Client: The target is Chlamydomonas reinhardtii chloroplastic phosphatidylglycerophosphate phosphatase 1: ARSVSARAHSSEASDMARVQQNFNSAGVGLFFSLFGGNQSLALPHLAAPDIRHVDWRALKAAGFKGLVFDKDNTLSLPFALEVEPRLQPALAGCLEAFGGRAVLYSNSAGLQQYDPEGKEAAALEAALGIPVLRHADKKPGGGCAELEAHFGCPAPQLIMVGDRYLTDIAFGNRHGMLTVHVQPLTTSGEPFGVVMARRIEEFWVARWTSFGVHPPAHSLAPHDTLAAYVKDQPIA

The starting 73-residue minibinder is: GELTDEDILEIISIILYFYFTAIDDFFRAKYQKKEFYPEIEDIEEFLKGVLTKEDIKNFLKELKNFIKKKKNR

Predicted complex (target, then binder):
Amino acid sequence: ARSVSARAHSSEASDMARVQQNFNSAGVGLFFSLFGGNQSLALPHLAAPDIRHVDWRALKAAGFKGLVFDKDNTLSLPFALEVEPRLQPALAGCLEAFGGRAVLYSNSAGLQQYDPEGKEAAALEAALGIPVLRHADKKPGGGCAELEAHFGCPAPQLIMVGDRYLTDIAFGNRHGMLTVHVQPLTTSGEPFGVVMARRIEEFWVARWTSFGVHPPAHSLAPHDTLAAYVKDQPIA
Amino acid sequence: GELTDEDILEIISIILYFYFTAIDDFFRAKYQKKEFYPEIEDIEEFLKGVLTKEDIKNFLKELKNFIKKKKNR
Repeated sequence: ARSVSARAHSSEASDMARVQQNFNSAGVGLFFSLFGGNQSLALPHLAAPDIRHVDWRALKAAGFKGLVFDKDNTLSLPFALEVEPRLQPALAGCLEAFGGRAVLYSNSAGLQQYDPEGKEAAALEAALGIPVLRHADKKPGGGCAELEAHFGCPAPQLIMVGDRYLTDIAFGNRHGMLTVHVQPLTTSGEPFGVVMARRIEEFWVARWTSFGVHPPAHSLAPHDTLAAYVKDQPIA
Repeated sequence: GELTDEDILEIISIILYFYFTAIDDFFRAKYQKKEFYPEIEDIEEFLKGVLTKEDIKNFLKELKNFIKKKKNR
């Protein structure tokens, strides 16, 4: 039988963790910690204008086994249910190289807070043909157990791709993934808070980069190999 | 010690980041994540009480700890 003490401690800890994350407290808490010496978590391993500039086949050959994409401003315009037309051939080639092993991981579709019945996630899956992760925690918070189970491999063999430093890049880096930052496809039409948060992120990432801060070390992609994965001209 | 200009810039950035992400969370939760440009009445509602007291309490606790660490550097 359960004691009152054990139940009280477990319930109180769970409640406090949930309350701290309702507002995306993990993102705010991470931002505090970046100024406390964890700046590397905001720095991507690869920076490219968009996915057309990344040598996905070379990354597959280096040992990476799965792709985790943010959707908005990474694969599609915000709120669109189609991959941006100019990115479609590159996404197809990327998926071919990885045997279709990709998932969408959004702080909107599939997030319990904003998509509790999974209707947005289902619509996106039907439109894009890529599974959408259902999850309870906003990036950069939360664990990666669901991702590792989905791909059947540890997080360091996964690649996180997105346009937001303190959500996409920080999540990937916290879990040892390779991180790829892409420029947003557009800044028009986005919610005001997103635009302003991104500008704050961009300011500090640029500043830390100028101070010589590097992304975390990655065993499958040593720092001296990173430049070769990004091309000045689109590959597909 | 004293807070440097860089410490102040960091603190301002943290406060603004908190504010802008709170606006985004409020409007996404209220308007189902569709594109929405708030009216003055929506902004008034946000300012009058959309942030829970717990969210503000947690932010202020973290901010106080951050400032304490910077002063003890």

Where do they meet?

Consultant: Binder helices 1 and 3 cover a hydrophobic surface including target F31, F32, F35 and W204. Binder Y17 hydrogen-bonds to target E201, while binder E6 and D25 pair with target R207 and K138. All structures and binding changes here are computed, not measured.

Client: What is your estimate for E to A at position 10, Q to F at 32, E to I at 35 and E to L at 62?

Consultant: Much weaker binding, by this estimate. The three glutamates touch target F35, W204, G189 and F32 in the starting design, our reference. The variant cannot be placed reliably, so contacts cannot identify the cause.

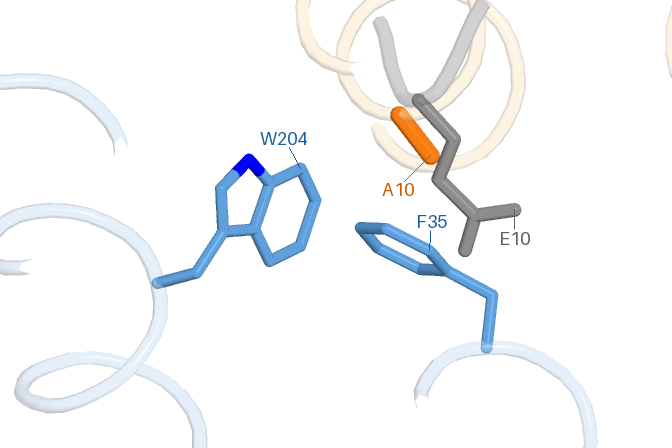
E to A at position 10 near target F35 and W204, with the old side chain gray, the new orange and target residues blue. Here and below, any dashes link polar atoms that lie close in one sampled model; the discussion ignores those that don't recur across predictions.

Client: What do F to Y at position 46 and N to E at 58 do to affinity?

Consultant: They reduce predicted affinity. Both positions gain contacts, with target E12 and N24 respectively, but the binder shifts, losing packing against target F31 and V28. Those losses may outweigh the gains.

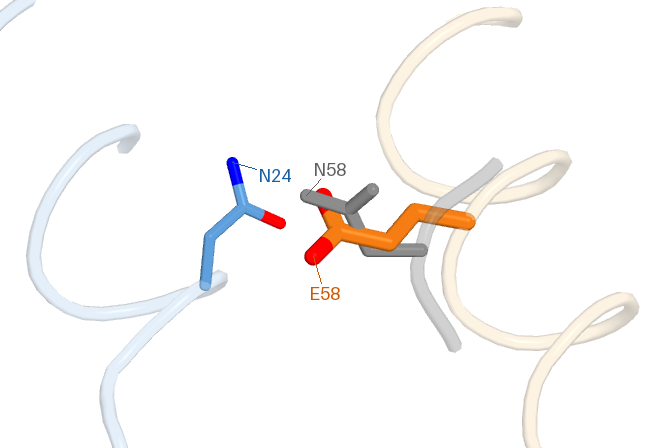
N to E at position 58 near target N24, with the binders overlaid.

Client: What would you expect from E to N at position 35?

Consultant: Expect roughly unchanged binding. Asparagine keeps the contact with target G189 and adds a hydrogen bond to its backbone, perhaps offset by packing lost elsewhere. The reference stays.

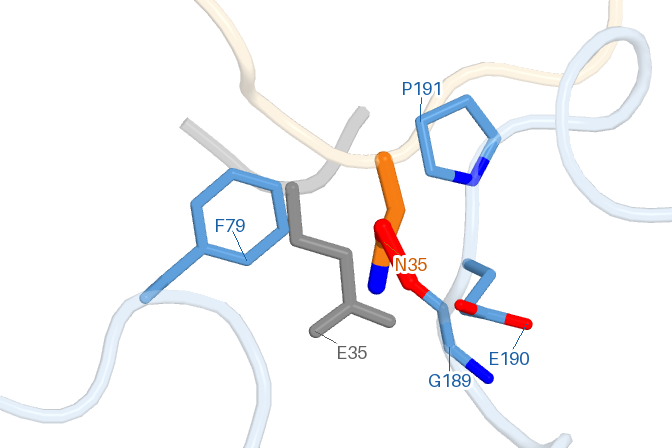
E to N at position 35 near target G189, E190 and P191.

Client: How do you rate I to L at position 14, D to A at 24, E to K at 35 and N to E at 58?

Consultant: They strengthen binding, by this estimate, and become the reference. Binder L14 retains target F31, F32 and F35, while A24 reaches target V194 as well as G193. Binder K35 leaves target G189, and E58 meets target F23. Removing a charge beside valine plausibly helps, but no mutation is isolated.

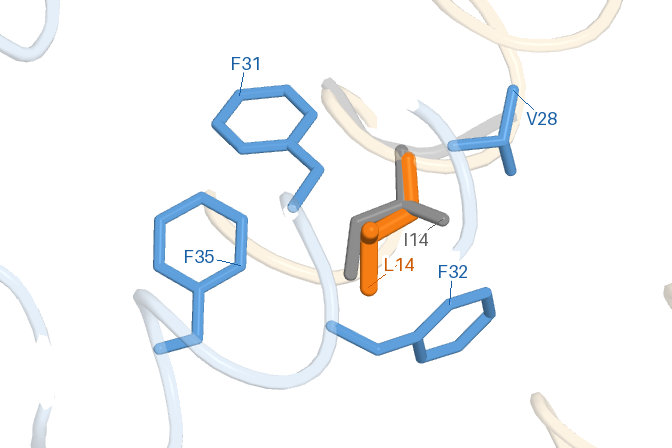
I to L at position 14 among target F31, F32 and F35.

Client: What happens to affinity with E to L at position 10, S to V at 13, Y to F at 17 and T to Y at 21?

Consultant: Predicted affinity falls sharply, with no dependable pose. Binder S13 and Y17 lose the hydroxyls that bond to target W204 and E201, and position 21 gains bulk beside the target. Either could contribute.

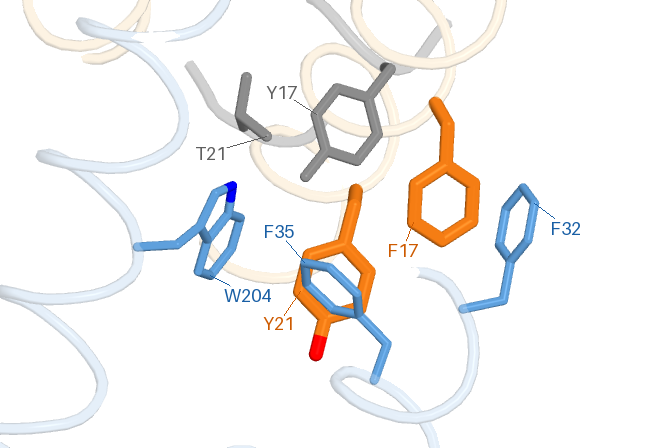
Y to F at position 17 and T to Y at 21, overlaid, with target F32, F35 and W204.

Client: What should I expect from E to W at position 10?

Consultant: Expect weaker binding, probably. Tryptophan keeps target F35 and W204 and adds L34 and W208, but the binder moves and sheds contacts elsewhere. The ring may fit only by displacing the helix.

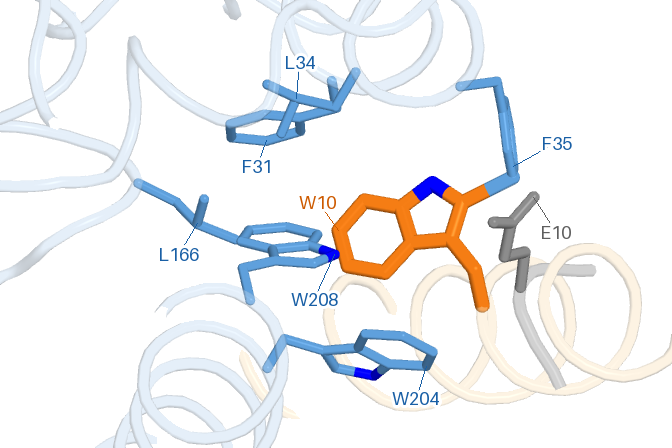
E to W at position 10 near target L34, F35, W204 and W208.

Client: Does K to Y at position 33 strengthen, weaken or preserve binding?

Consultant: Strengthens, by this estimate, and it is carried forward. The reference's lysine has no stable partner, whereas tyrosine lies against target F79, P191 and V194, a nonpolar patch that likely suits a ring.

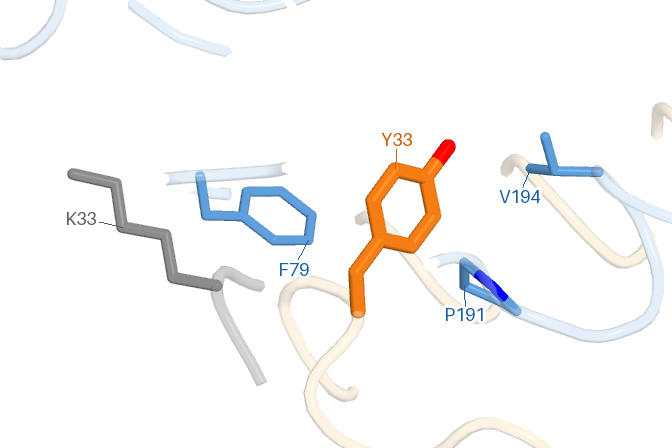
K to Y at position 33, overlaid, near target F79, P191 and V194.

Client: What does V to Q at position 50 do to affinity?

Consultant: It leaves predicted affinity about level and is not kept. This loop residue trades target M16 and Q20 for R2, V19 and Q21, apparently an even exchange.

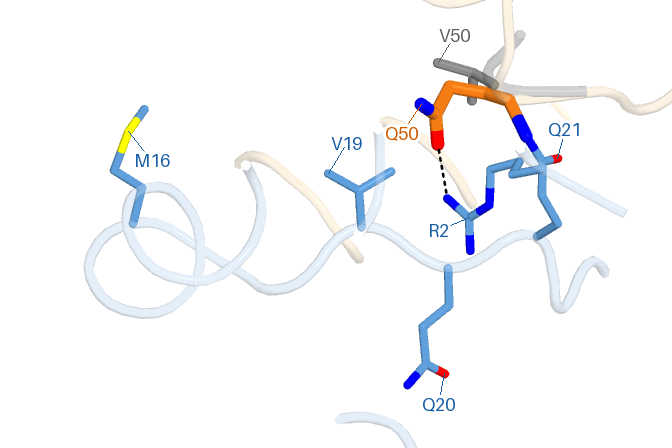
V to Q at position 50 near target R2, M16, V19, Q20 and Q21.

Client: What would you expect from F to V at position 27 with Q to T at 32?

Consultant: Expect stronger binding, making this the reference. Both old side chains only graze the target; now binder V27 rests on target P191 and binder T32 hydrogen-bonds to target E120. The pose changes too: binder R28 pairs with target D72, while binder Y33 leaves its patch. The gain may reflect that whole rearrangement.

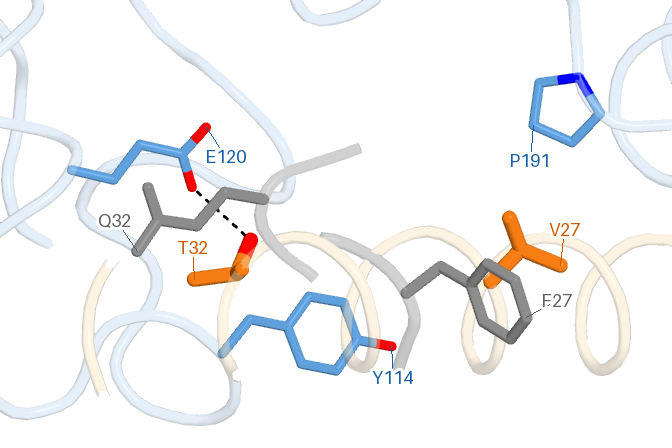
Q to T at position 32 and F to V at 27, overlaid, near target Y114, E120 and P191.

Client: What is your estimate for E to I at position 10, R to F at 28, Y to H at 37 and E to Q at 58?

Consultant: Binding is preserved, by this estimate, so the reference stands. Binder I10 keeps target F35 and W204, and Q58 adds target V28. Binder F28 exchanges salt bridges for nonpolar packing, while H37 keeps target D115 but loses tyrosine's bonds to the target backbone. These changes may cancel.

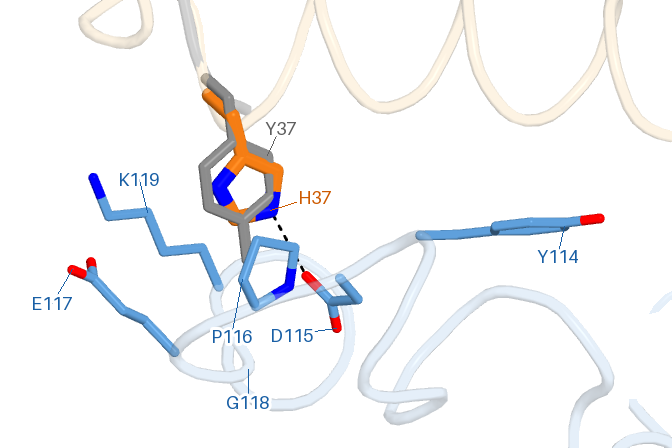
Y to H at position 37 beside the target stretch from Y114 to K119.

Client: How does affinity respond to L to I at position 16 and E to L at 62?

Consultant: It drops steeply in the prediction, leaving no trustworthy pose. In the reference, L16 skims target I200 and E62 contacts target V28 and F32. Both variants containing L62 fare badly, which casts suspicion without isolating it.

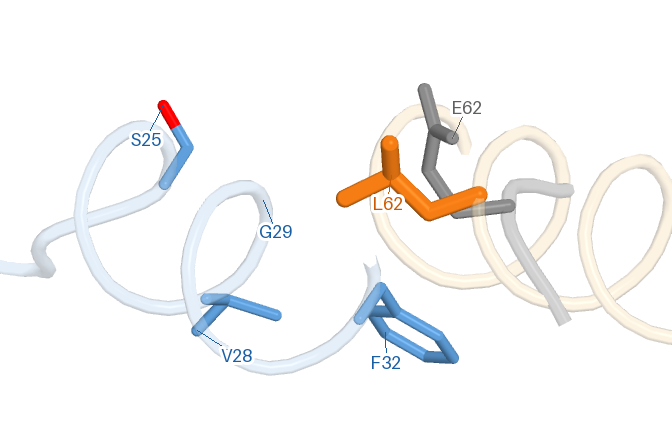
E to L at position 62, overlaid, near target V28 and F32.

Client: What would L to F at position 14 and Y to W at 31 bring?

Consultant: Expect similar binding; neither is kept. Binder F14 touches the same three target phenylalanines as leucine. Binder W31 stays against target F79 but loses the hydrogen bond to its backbone, suggesting that bond is dispensable here.

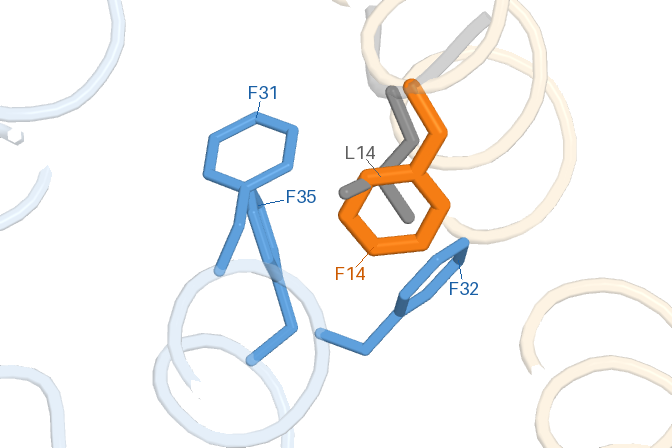
L to F at position 14 among target F31, F32 and F35.

Client: How do you rate E to Y at position 10 with F to R at 36?

Consultant: Far weaker, by this estimate. Binder Y10 adds target G36 and W208, but R36 abandons phenylalanine's packing on target K119, E120 and A123, and the binder shifts. Bulk at 10 or positive charge near target K119 could be responsible.

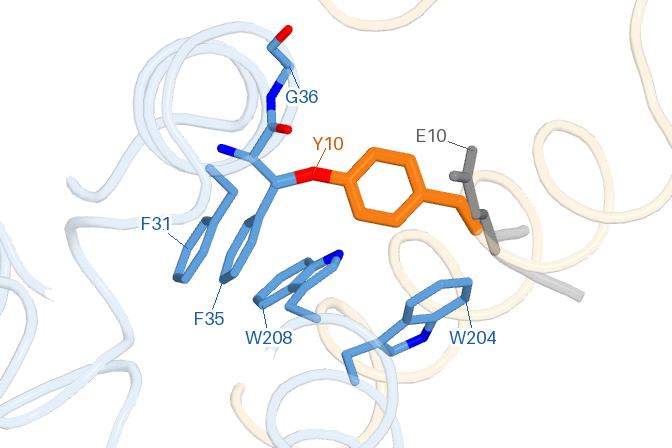
E to Y at position 10 near target F35, G36, W204 and W208.

Client: What do Y to D at position 37, G to L at 49, V to K at 50 and E to W at 62 do?

Consultant: They greatly reduce predicted affinity. Binder D37 loses tyrosine's network along target D115 to K119, an acidic stretch that may repel aspartate. Binder L49, K50 and W62 find new contacts, but the altered pose takes L14 off target F32 and F35.

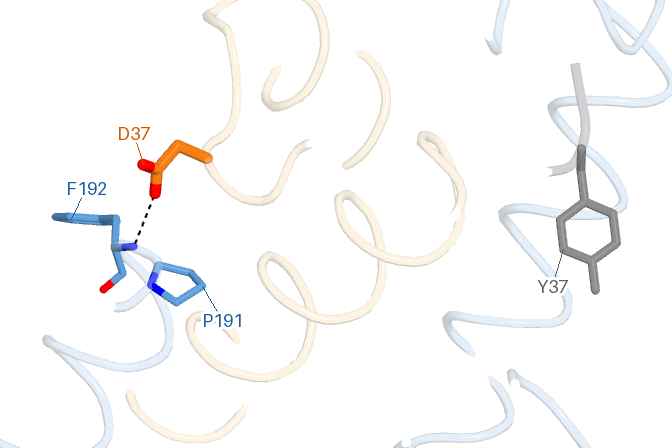
Y to D at position 37, overlaid, with target P191 and F192.

Client: What do you expect from L to I at position 14, I to L at 23, Y to W at 31 and Y to L at 33?

Consultant: Expect little change. Binder I14 keeps the phenylalanine cluster, L23 keeps target G193 and W31 keeps target F79. Position 33 has no lasting contact either way, so the swaps appear conservative.

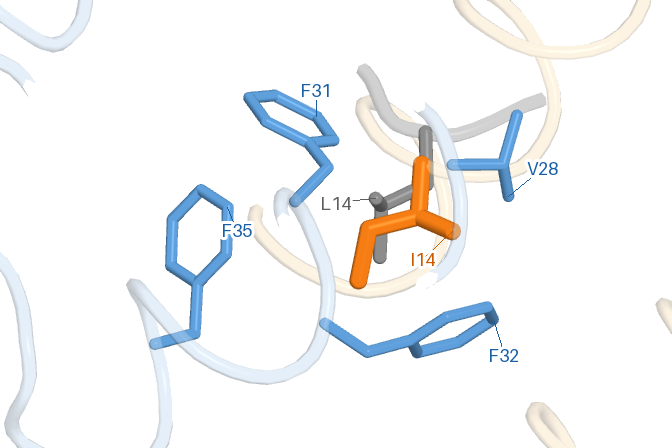
L to I at position 14 among target F31, F32 and F35.

Client: Which design is best overall?

Consultant: The one that adds V27 and T32, retaining L14, A24, Y33, K35 and E58. Its predicted binding is far better than the start's: GELTDEDILEIISLILYFYFTAIADFVRAKYTYKKFYPEIEDIEEFLKGVLTKEDIKEFLKELKNFIKKKKNR

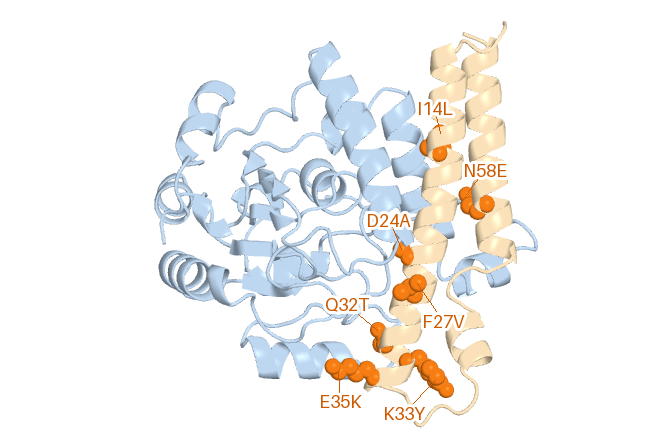
The final complex, with the target pale blue, the binder pale orange and mutated side chains as orange spheres.

Client: What does this target want from a binder?

Consultant: The predictions favor hydrophobic side chains at binder positions 14, 59, 63 and 66 against the target's phenylalanines, with L, I or F tolerated at 14. Binder F20 and small A24 lie around target G193, with V27 on target P191.

They also favor polar partners: binder S13, Y17 and T32 bonding to target W204, E201 and E120, and binder E6 and D25 pairing with target R207 and K138. Aromatics at binder 36 and 37 cover target D115 to A123. Most of this rests on contacts and grouped mutations.

They disfavor large rings at binder 10 and, less conclusively, removing the hydroxyls at 13 and 17, charging 36 or 37, or replacing E62. Extra contacts seem to offer little when they pull the binder off the target's phenylalanine cluster.